Researcher: The target is a transcriptional coactivator p15 (PC4) C-terminal domain-containing protein from unclassified Elusimicrobiota, or one domain of it: MPNGRREMTQDVLLVLNKEETGKSQYILRVVSWNKQKPKLEKRAFWKKEGEDEMKMSKIVGLNSNDIKIIIEKQEDILKALTQ

The starting binder is a nanobody: EVQLVESGGGLVQPGRSLTLSCAASGFTVSTANMGWYRQAPGKQRELVALIVDDVTAYADSVKGRFTISRDNAKNSIYLQMNSLRPEDTALYYCAKIRDNDISGIFSDDNYWGQGTQVTVSS

Folding the sequences together gives this model.
Amino acid sequence: MPNGRREMTQDVLLVLNKEETGKSQYILRVVSWNKQKPKLEKRAFWKKEGEDEMKMSKIVGLNSNDIKIIIEKQEDILKALTQ
Amino acid sequence: EVQLVESGGGLVQPGRSLTLSCAASGFTVSTANMGWYRQAPGKQRELVALIVDDVTAYADSVKGRFTISRDNAKNSIYLQMNSLRPEDTALYYCAKIRDNDISGIFSDDNYWGQGTQVTVSS
Repeated sequence: MPNGRREMTQDVLLVLNKEETGKSQYILRVVSWNKQKPKLEKRAFWKKEGEDEMKMSKIVGLNSNDIKIIIEKQEDILKALTQ
Repeated sequence: EVQLVESGGGLVQPGRSLTLSCAASGFTVSTANMGWYRQAPGKQRELVALIVDDVTAYADSVKGRFTISRDNAKNSIYLQMNSLRPEDTALYYCAKIRDNDISGIFSDDNYWGQGTQVTVSS
């Protein structure tokens, strides 16, 4: 029987941007973790050399392009945050 | 203790200009993420302009007409509003966005001022 902490769920409600740099992928998105209230986050994913699957990493900060996207898409973000 | 005081609102004719001011105390404006928001009657509060670090960004409805700026000497931010339209009529708020929480851009938990009314009418 899976442990609740080991069976985390994520529902990605909106992808606003993806940036790729080497082994890392940075995604600006609206996501619901464990069916909880959605949140806006920018998160890094990375791929260890020689492995096929991306691994999730920590929340990261915004760059200038992220800020421009956030205000441009604020209506879509608000709809996703209030689903 | 953080305080924000907006001023500069009023009744103006379409096509005219206003400058809103937001005087801050309890923190340093030059290192804070700040925004201007507005709420018209019966509508949700909307983000009008952001200043994050050295980057400014604007809602499409005001781009080219409104300018956000900092005055570090007066510990204030401004919203210069040109070519005002009736649809700009709203209660305008400045906010200090909580540090390192980008969901704070859309949160009621930010530090807010009381707001200043802008009415654009002939």

Where do they meet?

Modeller: Along target helices bearing I67, I70, I71, Q74, I77, L78 and L81, with loop residue L62 and the strand around L40. The binder's CDR2 covers the I67 end, framework L47 meets I71 and Q74, and CDR3 covers the rest. Numbering is sequential along each chain, not by antibody scheme. All structures and binding effects here are computed, not measured.

Researcher: Binder I105 rests against target I70. Say what I105Q does to the interaction.

Modeller: It is predicted to loosen it greatly. No reliable pose emerges, but a polar amide probably suits this hydrophobic spot poorly.

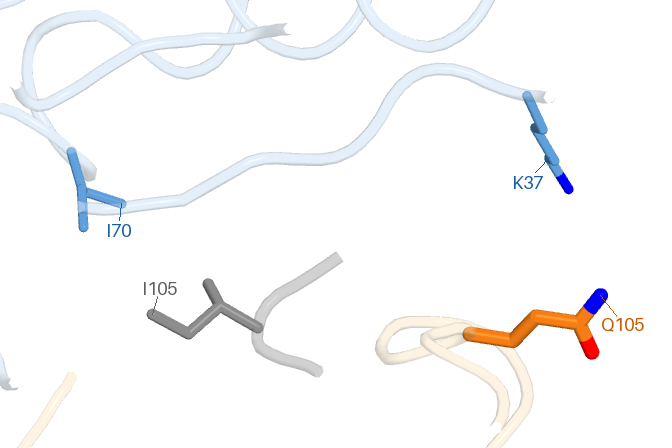
I105Q is laid onto the earlier design's pose, with the old side chain gray, the new one orange and target K37 and I70 blue. Only one of the repeated predictions is pictured each time, with dashes for its possible hydrogen bonds; a bond that most other predictions lack is treated as absent in the text.

Researcher: I'm thinking about I105L, at that same I70 contact. Worth it?

Modeller: Not for binding; no real change is expected. Leucine also reaches I70, so either aliphatic shape seems to serve.

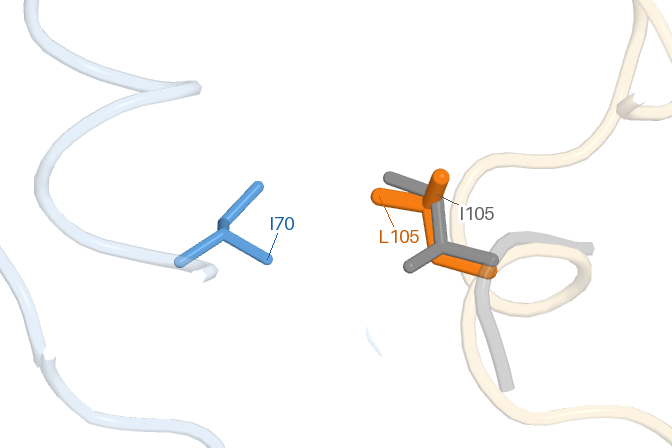
I105L is shown beside target I70.

Researcher: Binder V52 touches target I67, and F106 sits among L40, I70, Q74, I77, L78 and L81. Would V52F/F106L raise or lower binding?

Modeller: Neither, by prediction, so the start remains the current lead. F52 adds target L62, while L106 loses L40 and L81, and binder S103 loses its hydrogen bond to the L40 backbone. Gains and losses may cancel.

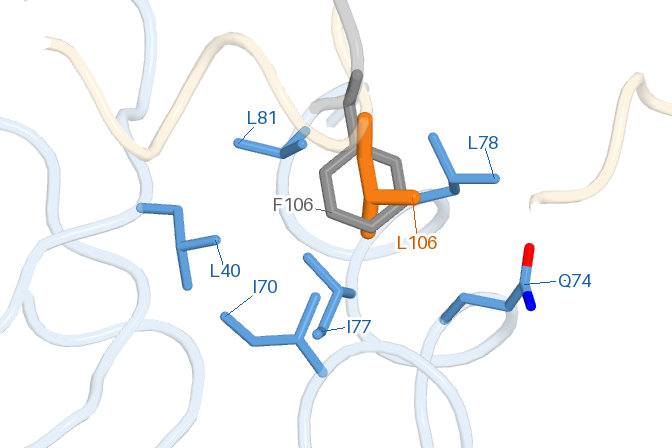
F106L is shown among target L40, I70, Q74, I77, L78 and L81.

Researcher: Binder A57 lies against target I67, K68 and I71. What's the verdict on A57G?

Modeller: Favorable: stronger predicted binding, making this the current lead. Glycine only grazes I67 and I71, while binder L47 settles against Q74 and F106 leaves L78. Removing the methyl may let the helix seat more comfortably.

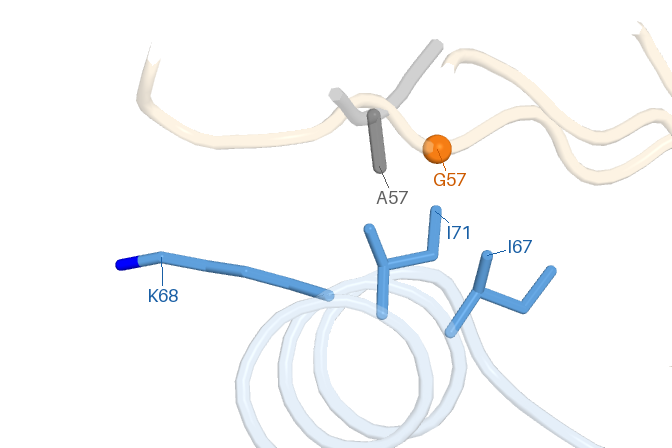
A57G is shown with target I67, K68 and I71.

Researcher: Binder T56 just brushes target I67. I wonder whether T56N makes a weaker or stronger binder.

Modeller: Just an equivalent one in the model, so T56 stays. Asparagine skims target S64 and I67, probably too lightly to matter.

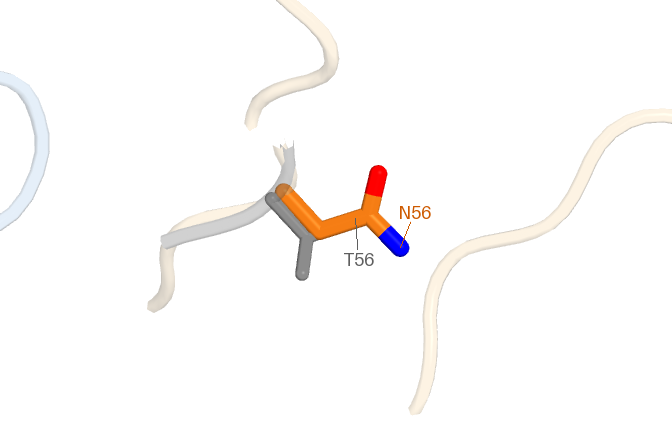
T56N is shown with no target residue close enough to draw.

Researcher: Binder L50 contacts target I67 and I71, and D101 grazes K39. Tell me what L50W/D101E does to affinity.

Modeller: It lowers predicted affinity sharply, leaving no dependable pose. Tryptophan may crowd the helix, though its effect can't be separated from the glutamate's.

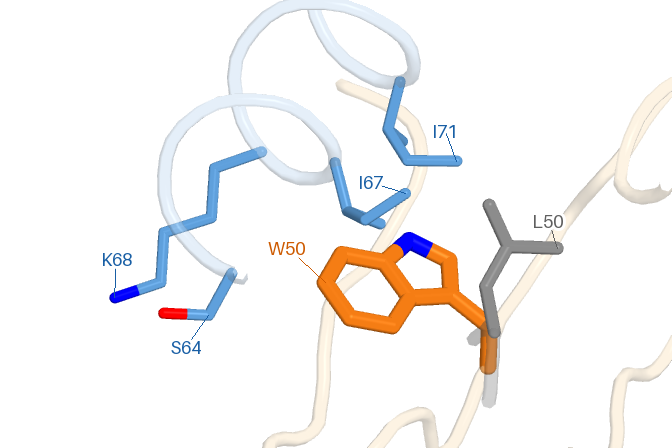
L50W is shown with target S64, I67, K68 and I71.

Researcher: Binder I102 meets target L40, E41 and L62. What does I102Y do to the interaction?

Modeller: Nothing notable; the modelled interaction holds, and I102 stays. Tyrosine keeps L40 and L62 but drops E41. Other contacts reshuffle, with binder S103 gaining L81 and F106 trading L40 for L78, which may even things out.

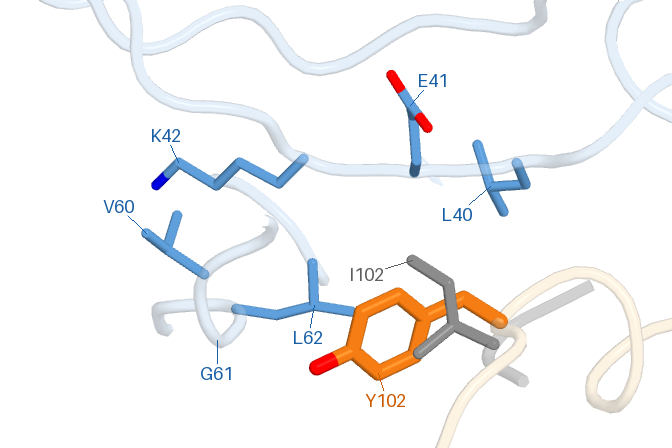
I102Y is shown with target L40, E41, K42 and L62.

Researcher: In the current lead, V52 leans on target L62 and I67. Is V52G worth it?

Modeller: Probably not; binding is predicted to fall. Glycine makes no lasting contact, and binder L47 and L50 lose packing against Q74 and I71, respectively. A hydrophobic side chain here seems to support its neighbors too.

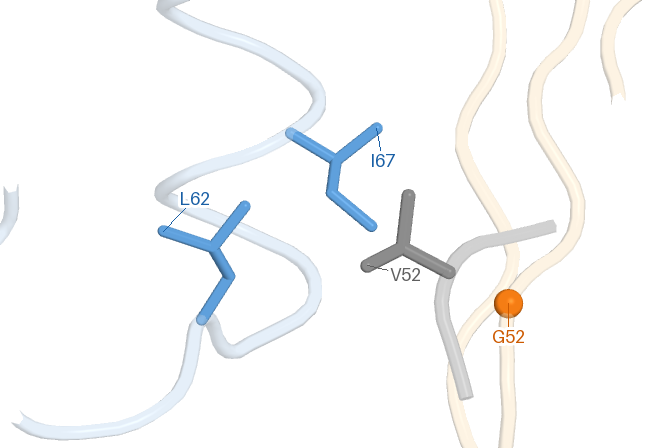
V52G is shown with target L62 and I67.

Researcher: Binder V55 touches target N63, S64 and I67, while A59 hardly reaches I71. Would V55L/A59L raise or lower binding?

Modeller: Raise it, the prediction says, and this mutant becomes the current lead. L55 keeps the same partners, and L59 now rests against I71. That added hydrophobic contact is a plausible cause, but neither edit is tested alone.

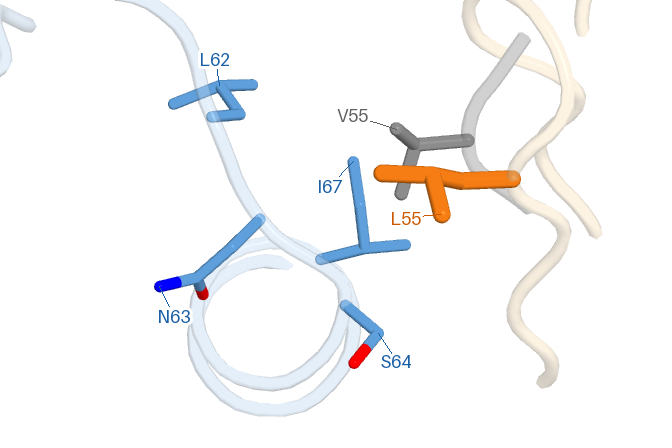
V55L is shown with target L62, N63, S64 and I67.

Researcher: Back to binder L50, on target I67 and I71, and D101, near K39. What's the verdict on L50Y/D101W?

Modeller: Unfavorable: much weaker predicted binding, without a trustworthy pose. A ring at 50 may again be too bulky, but W101 could also contribute.

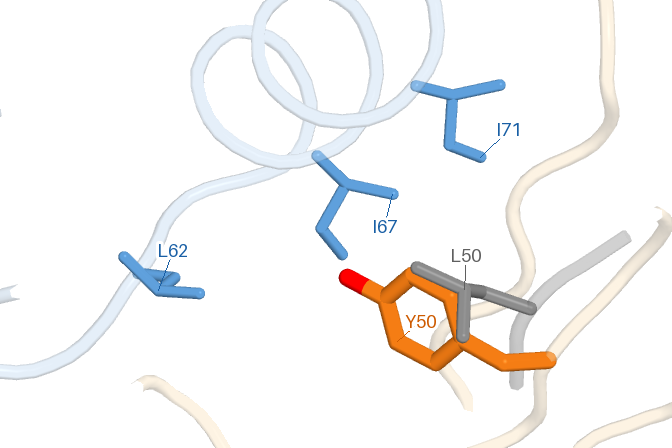
L50Y is shown with target L62, I67 and I71.

Researcher: Binder L55 lies on target N63, S64 and I67, sharing I67 with L50. Could you tell me whether L50W/L55F makes a weaker or stronger binder?

Modeller: A far weaker one, as modelled. W50 spreads over target L62, I67, I70 and I71, and F55 keeps leucine's partners, but binder I105 loses I70. Tryptophan may displace CDR3 there, although F55 can't be cleared. More contacts at one position need not mean a better fit.

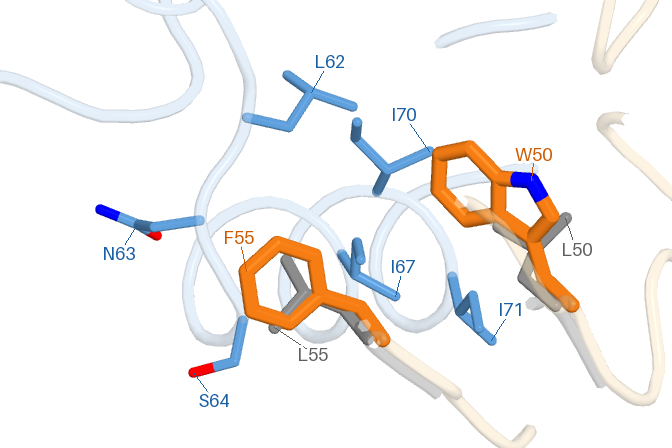
L50W/L55F is shown with target L62, N63, S64, I67, I70 and I71.

Researcher: Binder G104 has no persistent contact with the target. Tell me what G104Y does to affinity.

Modeller: It raises predicted affinity and joins the current lead. Tyrosine makes no lasting contact either. Binder S103 swaps its hydrogen bond to L40 for contact with K39, and L50 loses I71. These contacts don't explain the gain; replacing a flexible glycine might steady the loop.

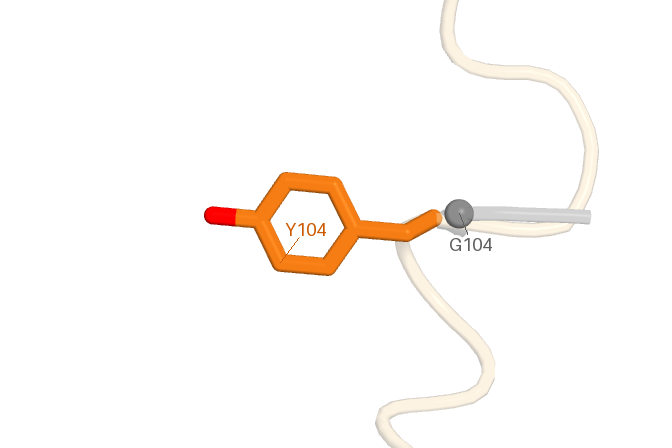
G104Y is shown with no target residue near enough to draw.

Researcher: Binder S103 now touches target K39, and F106 contacts I70, Q74, I77, L78 and L81. Say what S103R/F106H does to the interaction.

Modeller: It loosens the computed interaction severely. R103 only brushes K39 and L40, H106 retains just Q74 and L78, and binder I105 loses I70. Polar histidine probably covers this hydrophobic patch poorly, though arginine may share the blame.

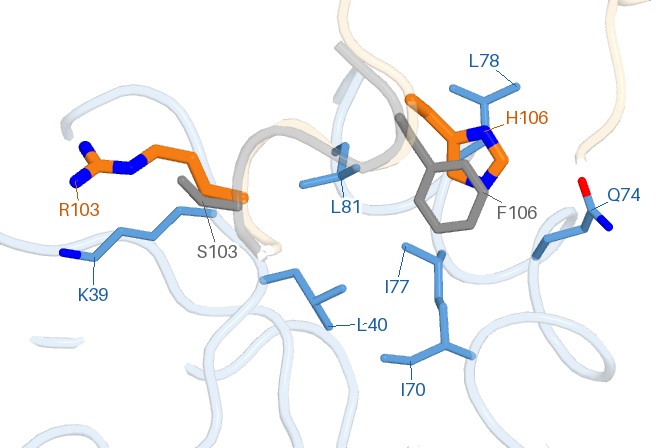
S103R/F106H is shown with target K39, L40, I70, Q74, I77, L78 and L81.

Researcher: Binder I102 still meets target L40, E41 and L62. Is I102L worth making?

Modeller: Probably not; weaker binding is expected. Leucine keeps those partners, but binder F106 loses L78, and S103 trades K39 for its earlier hydrogen bond. Since tyrosine is tolerated in an earlier lead, exact shape may matter more than size.

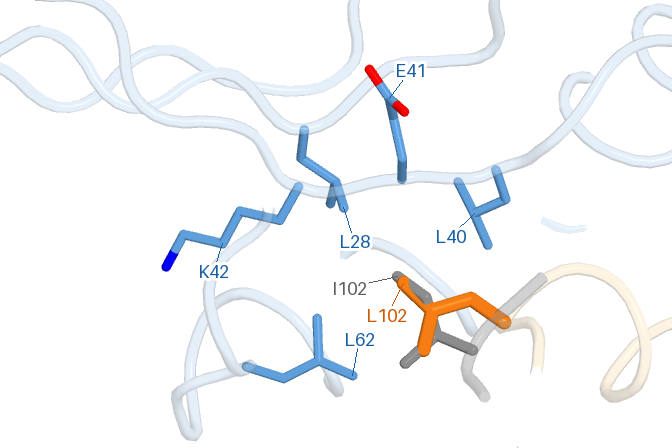
I102L is shown with target L28, L40, E41, K42 and L62.

Researcher: Binder G57 skims target I67 and I71. Relative to the current lead, would G57T raise or lower binding?

Modeller: Lower it, according to the model. Threonine presses on both isoleucines, yet like alanine it fares worse than glycine, suggesting little room for a side chain.

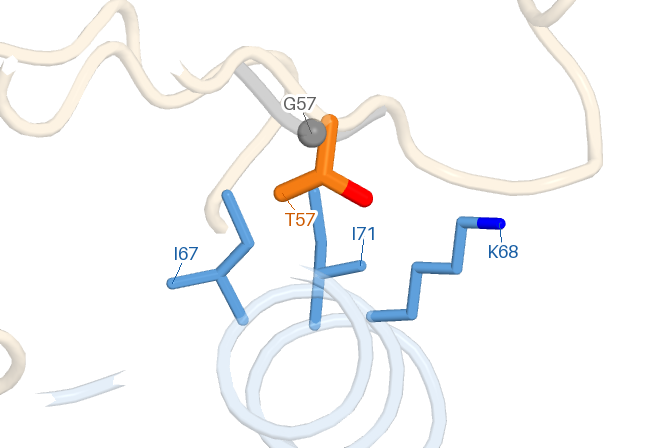
G57T is shown with target I67, K68 and I71.

Researcher: Binder L59 rests on target I71, and F106 on the patch from I70 to L81. What's the verdict on L59N/F106S?

Modeller: Unfavorable: far weaker predicted binding. The pose shifts, N59 merely grazes I71 and Q74, and S106 keeps only L78. Both edits replace hydrophobic surface with polar groups, so either or both may be responsible.

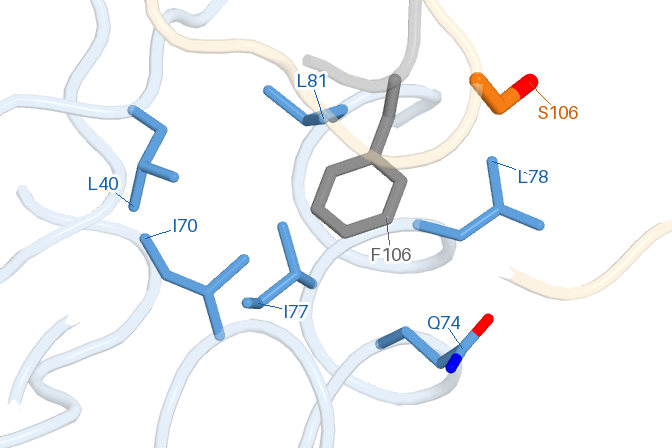
F106S is shown among target L40, I70, Q74, I77, L78 and L81.

Researcher: Binder I105 still touches target I70. I wonder whether I105L weakens or strengthens the current lead.

Modeller: Neither; it is predicted to be equivalent, so I105 stays. Leucine again keeps I70, apparently supplying similar hydrophobic surface.

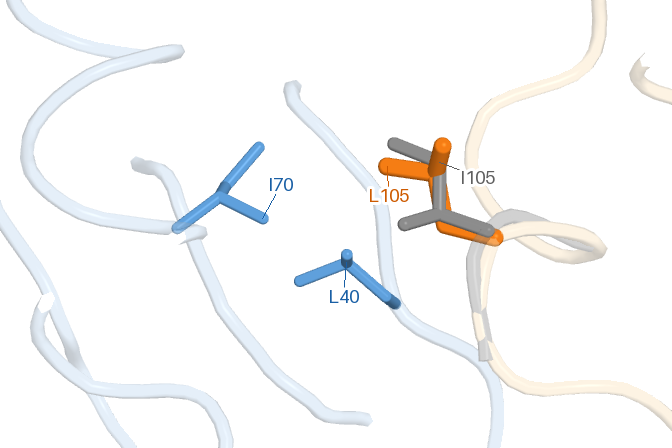
I105L is shown with target L40 and I70.

Researcher: Binder S103 lies against target K39. Tell me what S103F does to affinity.

Modeller: It lowers predicted affinity. Phenylalanine still meets K39, and binder I102 gains K42, so the contacts don't account for the loss.

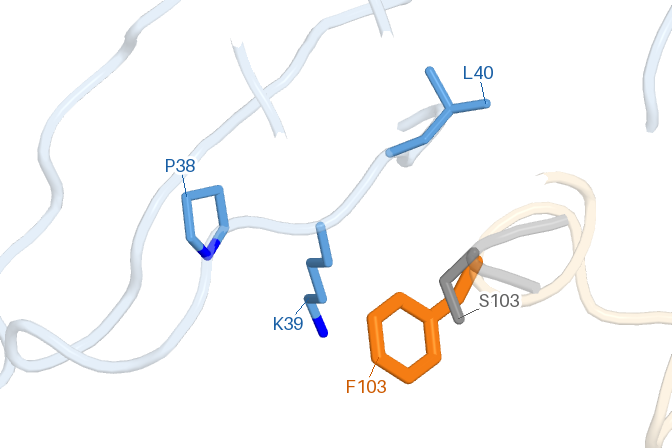
S103F is shown with target P38, K39 and L40.

Researcher: Which design comes out best overall?

Modeller: The V55L/A57G/A59L/G104Y mutant, predicted to bind far better than the start, with a confidently modelled interface: EVQLVESGGGLVQPGRSLTLSCAASGFTVSTANMGWYRQAPGKQRELVALIVDDLTGYLDSVKGRFTISRDNAKNSIYLQMNSLRPEDTALYYCAKIRDNDISYIFSDDNYWGQGTQVTVSS

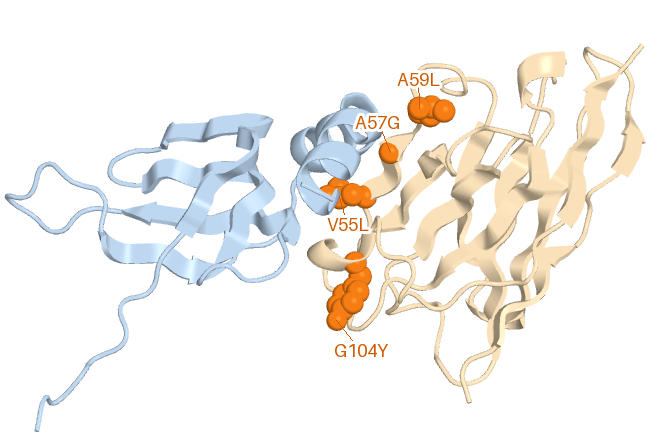
The final complex is shown with the target pale blue, the binder pale orange and side chains that differ from the start as orange spheres.

Researcher: So what does this target want from a binder?

Modeller: The predictions favor a closely fitted hydrophobic face. Binder L47, L50, V52, L55 and L59 cover target I67 and I71, with glycine preferred at 57; the leucines at 55 and 59 are supported only as a pair. In CDR3, they favor isoleucine or tyrosine at 102 against target L40 and L62, serine at 103, tyrosine over glycine at 104, and isoleucine or leucine at 105 against I70. Binder F106 covers the patch around target I77 and L78, with leucine tolerated alongside V52F.

They argue against glycine at 52, alanine or threonine at 57, leucine at 102, phenylalanine at 103 and glutamine at 105. Aromatics at 50 and polar residues at 59 or 106 also look best avoided, though that evidence comes only from paired edits.